Scientist: The surface our nanobody covers on the bacterial ribonuclease VapC is mostly helices and loops, mixing acidic and hydrophobic side chains. I number each chain sequentially.

The target is MRAVLDTNVIISRYLTPHGRVARIVDLWEADAFELIVSEVILSEYGRVLRYPRHRRVHRLTDTQLAELDDAFREFSELITPDETPAVIEDERDDDHFLAAAAAGRVDGLVTGDPHLLKLGIYRGIPILRPADFLARYFHE

The starting nanobody is EVQLQASGGGLVQAGGSLRLSCAASRSLSPLAREGWYRQAPGKQRELVASISWRGSTYYPDSVKGRFAISRDNAENTVYLQMNSLKPEDTAVYYCNTRVGRDYQFWGQGTQVTVSS

Predicted complex (target, then binder):
């Protein structure tokens, strides 16, 4: 089973580690599904984790953040999308998750973002809230 | 390079328990993922338990509640406790250590046979 996770799903593991959204990242860490990423997505994960407001919560050192960047790259399937669709008129940043999901032929794109969720399905790929993803693929 | 030695298989009656061990030749990577897989004759190898470097675990529904994976970093050993065994659990069991996507180390298989 293959998925793309938006940035807020990823960072939730480090900000609210006992929450339901964090369980998705725990499942990925335990090799329960393949995480699909692009260079743009990896860069966004690293950048957002380094926001001062997030650093104050997760308290990871620069060395630990660098190790985490390496883990996302090493334990994910890195793909290079051949196009960046302009599907979301006012939310160009969301297009790179859609591009990765299509290029990676994923079973789901996991997000809480209403702009992505309103699409419902993109090129046969369901766009799922975290709770729906857990229920659908892990019966949780 | 990590060498893995799996042991603890055998013949057991249905409802019984077994504990498999997988000893590594050197300390496990802080970023390694450990897992147990099984393969019955004519079937594909399937994951039955995994543990992440943070200690997060995963079990497929076929074994959830009956199998438990654990790790002893001081002994470089990963365990699979198998309870309430069923004849359909009969398979060769393999331990695996993954470091990144491209580096995997497999132990020898250990046979588990569950008689009815």
């Amino acid at each position: 089973m293959r998925a793309v996770l938006d940035t807020n799903v990823i960072i939730s593991r480090y900000l609210t580690p006992h929450g339901r959204v964090a369980r998705i990242v725990d499942l990925w860490e335990a090799d329960a599904f393949e995480l699909i990423v692009s260079e743009v997505i990896l860069s966004e994960y690293g950048r957002v984790l380094r926001y001062p407001r997030h650093r104050r919560v997760h308290r990871l050192t620069d060395t630990q953040l660098a190790e985490l960047d390496d883990a996302f790259r090493e334990f994910s399937e890195l793909i290079t999308p051949d196009e960046t669709p302009a599907v979301i008129e006012d939310e160009r940043d969301d297009d790179h998750f859609l591009a990765a999901a299509a290029a990676g032929r994923v079973d789901g794109l996991v997000t809480g973002d209403p702009h992505l969720l309103k699409l419902g399905i993109y090129r046969g790929i369901p766009i799922l809230r975290p709770a729906d993803f857990l229920a659908r693929y892990f019966h949780e | 390079e990590v060498q893995l030695q799996a042991s603890g298989g055998g013949l057991v009656q249905a409802g019984g328990s077994l504990r498999l061990s997988c000893a590594a030749s050197r300390s496990l990577s802080p970023l390694a993922r450990e897992g147990w897989y099984r393969q019955a004759p004519g079937k594909q190898r399937e994951l039955v338990a995994s543990i992440s470097w943070r200690g997060s675990t995963y079990y497929p529904d076929s074994v959830k509640g009956r199998f438990a994976i654990s790790r002893d970093n001081a002994e470089n050993t990963v365990y699979l406790q198998m309870n309430s065994l069923k004849p359909e659990d009969t398979a060769v069991y393999y331990c695996n250590t993954r470091v990144g996507r491209d580096y995997q180390f497999w132990g020898q298989g250990t046979q588990v046979t569950v008689s009815s």

Colleague: Structures and binding effects here are computed, not measured, and may be mistaken.

Scientist: Binder Arg33, in CDR1, salt-bridges target Asp31, hydrogen-bonds to the Trp28 backbone and rests on Phe75. How does p.Arg33Gly compare with the parent sequence on predicted binding?

Colleague: Far behind, with no reliable pose. Glycine probably leaves a gap and loosens the loop.

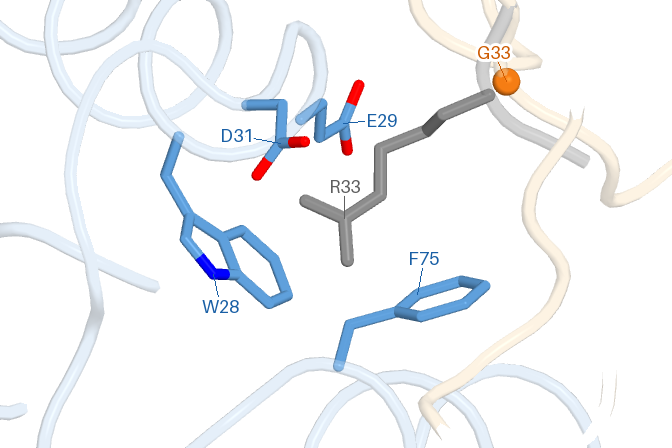
p.Arg33Gly overlaid on the earlier pose near target Trp28, Asp31 and Phe75, with the old side chain gray, the new orange and target residues blue. Only one of the repeated predictions is pictured each time, with dashes for its possible hydrogen bonds; the text follows the consensus of the predictions, so the two can differ.

Scientist: Is p.Arg33Leu, replacing those same contacts, likely to harm binding?

Colleague: Yes, likely severely, and again no dependable pose emerges. Hydrophobic bulk alone apparently cannot replace arginine here.

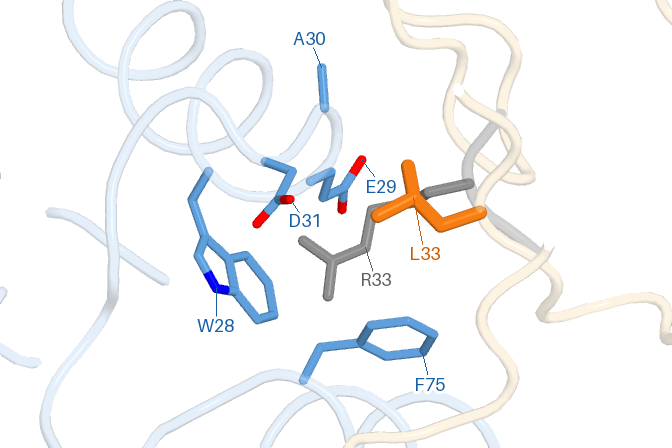
p.Arg33Leu near target Trp28, Asp31 and Phe75.

Scientist: Binder Ser52, in CDR2, nestles against target Glu29 and Ala30. Would p.Ser52Lys lose grip?

Colleague: Yes, its predicted grip loosens greatly, leaving its placement uncertain. Despite the nearby acid, lysine is probably too long to fit.

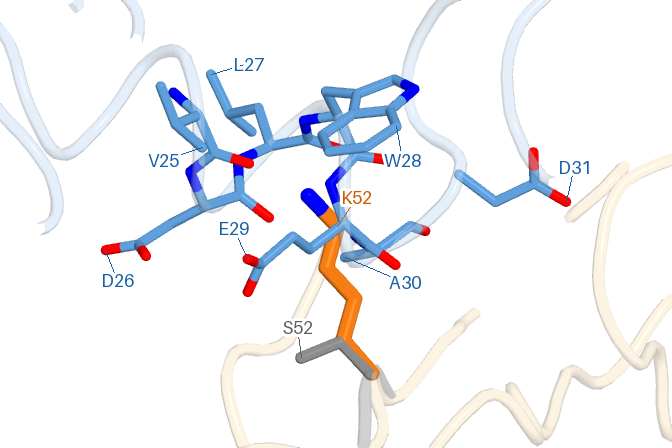
p.Ser52Lys overlaid on the earlier pose near target Glu29 and Ala30.

Scientist: Binder Arg98, in CDR3, lies against target Asp31 and salt-bridges it. How does p.Arg98Lys stack up?

Colleague: Far ahead in predicted binding, so it becomes the parent sequence. Lysine keeps the bridge, while binder Leu31 leaves target Phe75. The smaller charged group may fit better, though the contacts don't explain so large a gain.

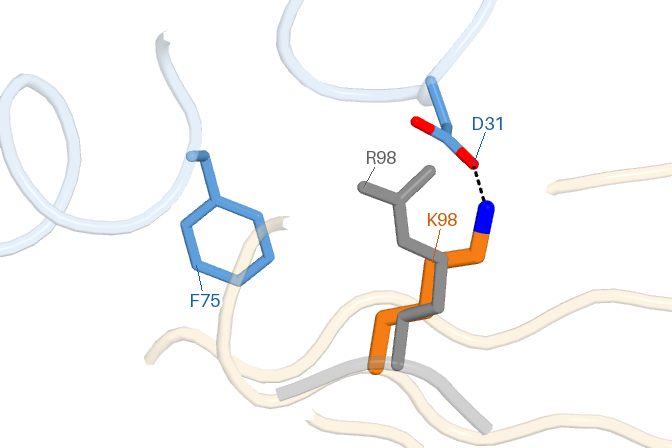
p.Arg98Lys near target Asp31 and Phe75.

Scientist: Binder Leu31 now touches target Glu67 and Ala71, Thr57's backbone hydrogen-bonds to target Arg23, and Lys98 pairs with target Asp31. Is p.Leu31Pro/p.Thr57Asp/p.Lys98Arg likely to hurt?

Colleague: Yes, it is likely harmful. Pro31 meets target Phe75, Asp57 only grazes Arg23 and Ala30, and Arg98 keeps the bridge. Binder Arg33 also loses contact with target Glu29. Undoing the lysine or losing the backbone bond could contribute, but the edits aren't separated.

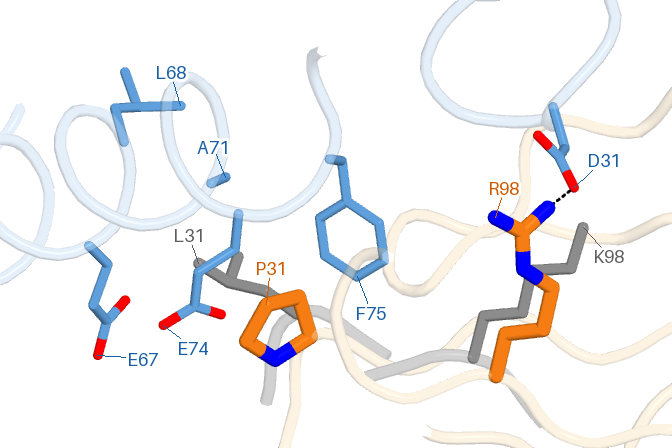
p.Leu31Pro and p.Lys98Arg near target Asp31, Ala71 and Phe75.

Scientist: Binder Val99, in CDR3, just brushes target Phe75. Would p.Val99Glu weaken the hold?

Colleague: No, the modelled hold tightens, and the edit is kept. Glutamate also only brushes Phe75, so the contacts offer no explanation.

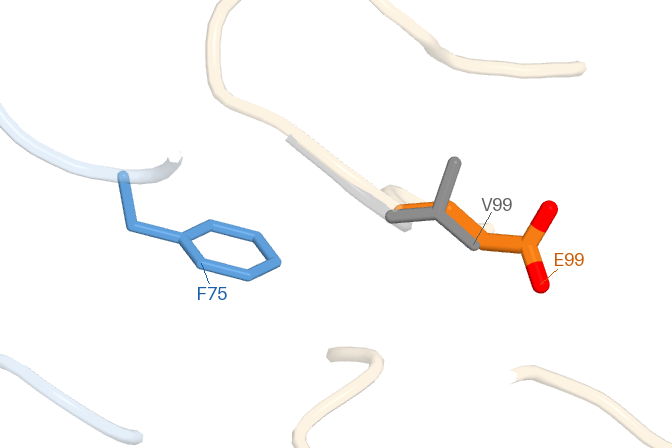
p.Val99Glu beside target Phe75.

Scientist: Binder Arg101, in CDR3, salt-bridges target Glu34 and Glu77, bonds backbone to backbone with Glu74, lies along Phe75 through Glu77 and sits near Arg2. Where does p.Arg101His stand?

Colleague: Far behind the parent sequence in predicted binding. Histidine keeps the backbone bond and packing and hydrogen-bonds to target Glu34, but both bridges vanish, as does binder Arg54's packing against target Arg13. A short, mostly neutral side chain probably suits this acidic patch poorly.

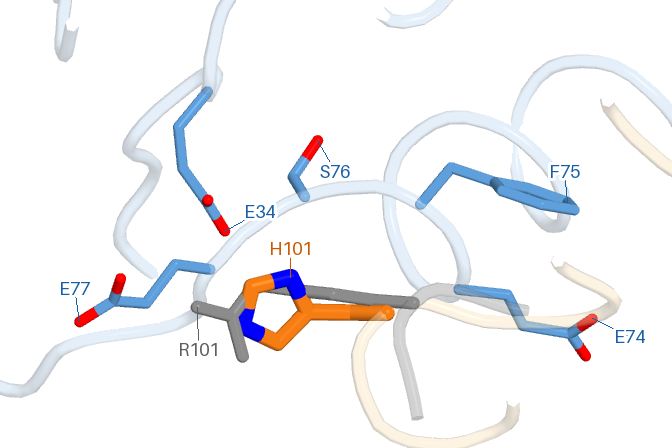
p.Arg101His near target Glu34, Glu74 and Glu77.

Scientist: Binder Leu31, in CDR1, currently rests on target Ala71. Is p.Leu31Phe likely to damage binding?

Colleague: No, it is likely beneficial, and it carries forward. The ring spans target Glu67, Leu68, Ala71 and Phe75, probably burying more hydrophobic surface. Meanwhile, binder Ser56 loses its hydrogen bond to target Asp26, and Arg101 is no longer close to target Arg2.

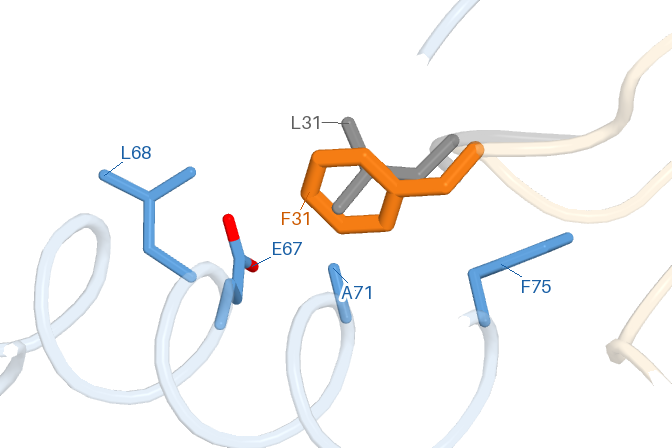
p.Leu31Phe near target Glu67, Leu68, Ala71 and Phe75.

Scientist: Binder Arg33 bonds to the backbone of target Trp28 and Glu29, bridges Asp31 and touches Phe75. Binder Glu34 has no lasting contact, and Ser56 leans on target Asp26. Would p.Arg33Pro/p.Glu34Ala/p.Ser56Ala lose grip?

Colleague: No, its predicted grip tightens, and all three edits stay. Pro33 sits against target Ala30, Asp31 and Phe75, Ala34 makes no consistent contact, and Ala56 still meets Asp26. Binder Ser50 gains packing on target Ala30, and Arg101 nears target Arg2 again. Proline might brace the loop as glycine and leucine cannot, but no single edit can take the credit.

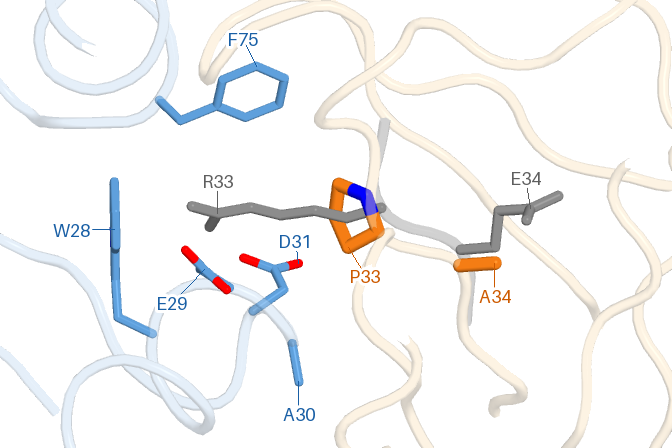
p.Arg33Pro and p.Glu34Ala near target Ala30, Asp31 and Phe75.

Scientist: Binder Arg54, in CDR2, salt-bridges target Glu29 and lies against the like-charged Arg13. How does p.Arg54Asp compare?

Colleague: Far behind in predicted binding, with no trustworthy pose. In these surroundings, placing an acid beside Glu29 may be costly.

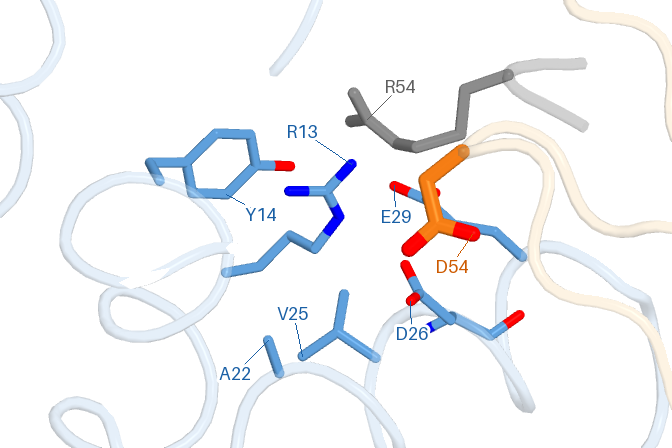
p.Arg54Asp overlaid on the earlier pose near target Arg13 and Glu29.

Scientist: Binder Tyr58, in CDR2, covers target Leu27, Ala32 and Phe138. Is p.Tyr58Lys likely to be harmful?

Colleague: Yes, likely very harmful, and no convincing pose appears. A flexible, charged chain probably covers this hydrophobic patch poorly.

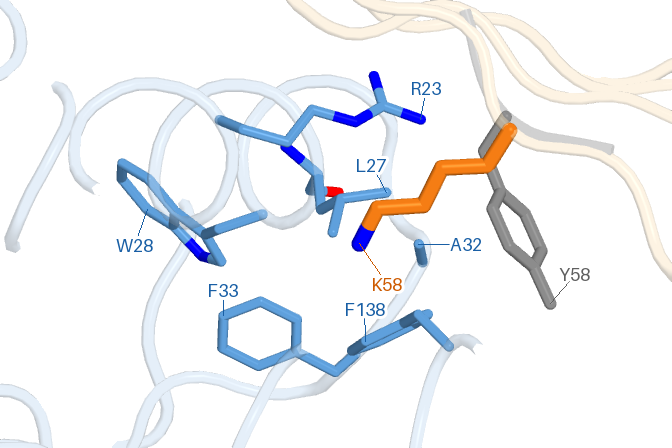
p.Tyr58Lys overlaid on the earlier pose near target Leu27, Ala32 and Phe138.

Scientist: Binder Ala32 skims target Phe75, Trp53 rests on Glu29, and Arg54 lies against Arg13 while bridging Glu29. Would p.Ala32Ser/p.Trp53Ala/p.Arg54Asp loosen the grip?

Colleague: No, the predicted grip stays about the same, and the parent sequence stands. Ser32 still skims Phe75, Ala53 has no stable contact, and Asp54 bridges Arg13 while remaining near Glu29. Aspartate's effect thus depends on its companions. Removing tryptophan may let it turn toward Arg13, though serine could also matter.

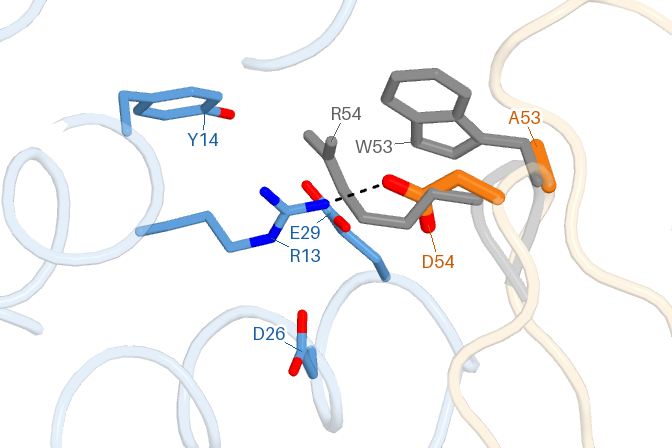
p.Arg54Asp and p.Trp53Ala near target Arg13 and Glu29.

Scientist: Binder Arg101 still bridges target Glu34 and Glu77 and bonds to Glu74's backbone. How does p.Arg101Lys stack up?

Colleague: Roughly level in predicted binding, so arginine stays. Lysine keeps the backbone bond and lies along target Phe75, Ser76 and Glu77 without either bridge. Given histidine's result, length and positive charge may matter more than specific pairings.

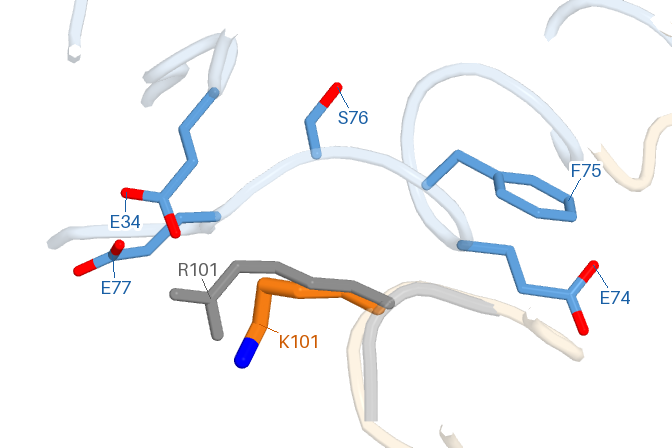
p.Arg101Lys near target Glu34, Glu74 and Glu77.

Scientist: Is p.Tyr58Pro, replacing the binder's ring over target Leu27, Ala32 and Phe138, likely to hurt?

Colleague: Yes, the expected loss is large, with no settled pose. Proline may distort the backbone and, like lysine, lacks a broad aromatic face.

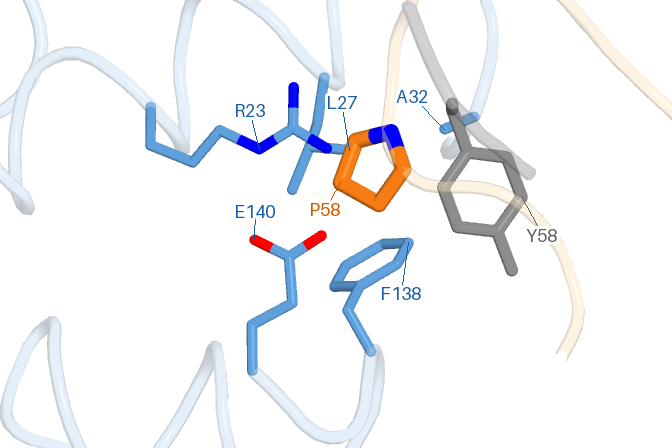
p.Tyr58Pro overlaid on the earlier pose near target Leu27, Ala32 and Phe138.

Scientist: Binder Tyr103, in CDR3, has no persistent target contact. Would p.Tyr103Asp lose grip?

Colleague: No, its modelled grip is about unchanged, and tyrosine stays. Aspartate doesn't engage the target either, which probably explains the tolerance.

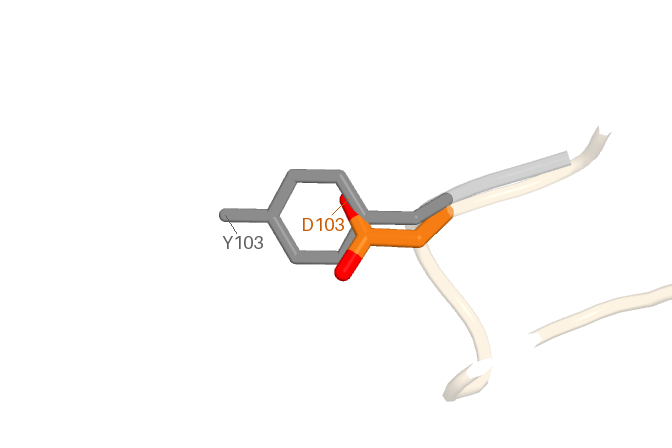
p.Tyr103Asp, with no target residue close enough to draw.

Scientist: Which design comes out best overall?

Colleague: The one carrying p.Leu31Phe/p.Arg33Pro/p.Glu34Ala/p.Ser56Ala/p.Arg98Lys/p.Val99Glu. It is predicted to bind far better than the start, with a confidently modelled interface.

Its sequence is EVQLQASGGGLVQAGGSLRLSCAASRSLSPFAPAGWYRQAPGKQRELVASISWRGATYYPDSVKGRFAISRDNAENTVYLQMNSLKPEDTAVYYCNTKEGRDYQFWGQGTQVTVSS

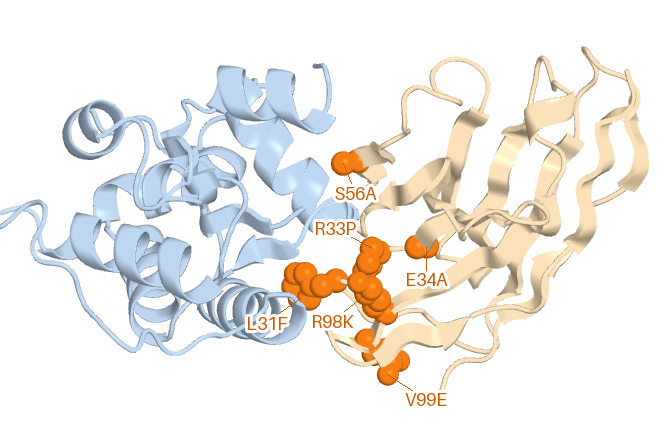
The whole final complex, with the target pale blue, the binder pale orange and side chains differing from the start as orange spheres.

Scientist: What does this target want from a binder?

Colleague: The predictions favor aromatic rings on its hydrophobic patches: binder Phe31 over target Leu68, Ala71 and Phe75, and Tyr58 over Leu27, Ala32 and Phe138. For its acids, they favor lysine at binder position 98 against target Asp31, and arginine or lysine at 101 near Glu77. They also favor keeping a small serine at binder position 52, glutamate at 99 for unclear reasons, and proline at 33 together with alanines at 34 and 56.

They disfavor glycine or leucine at binder position 33, lysine at 52, lysine or proline at 58, and histidine at 101. Binder Arg54, facing target Glu29, is best kept unless its neighbors change too, since aspartate alone there is predicted to weaken binding sharply.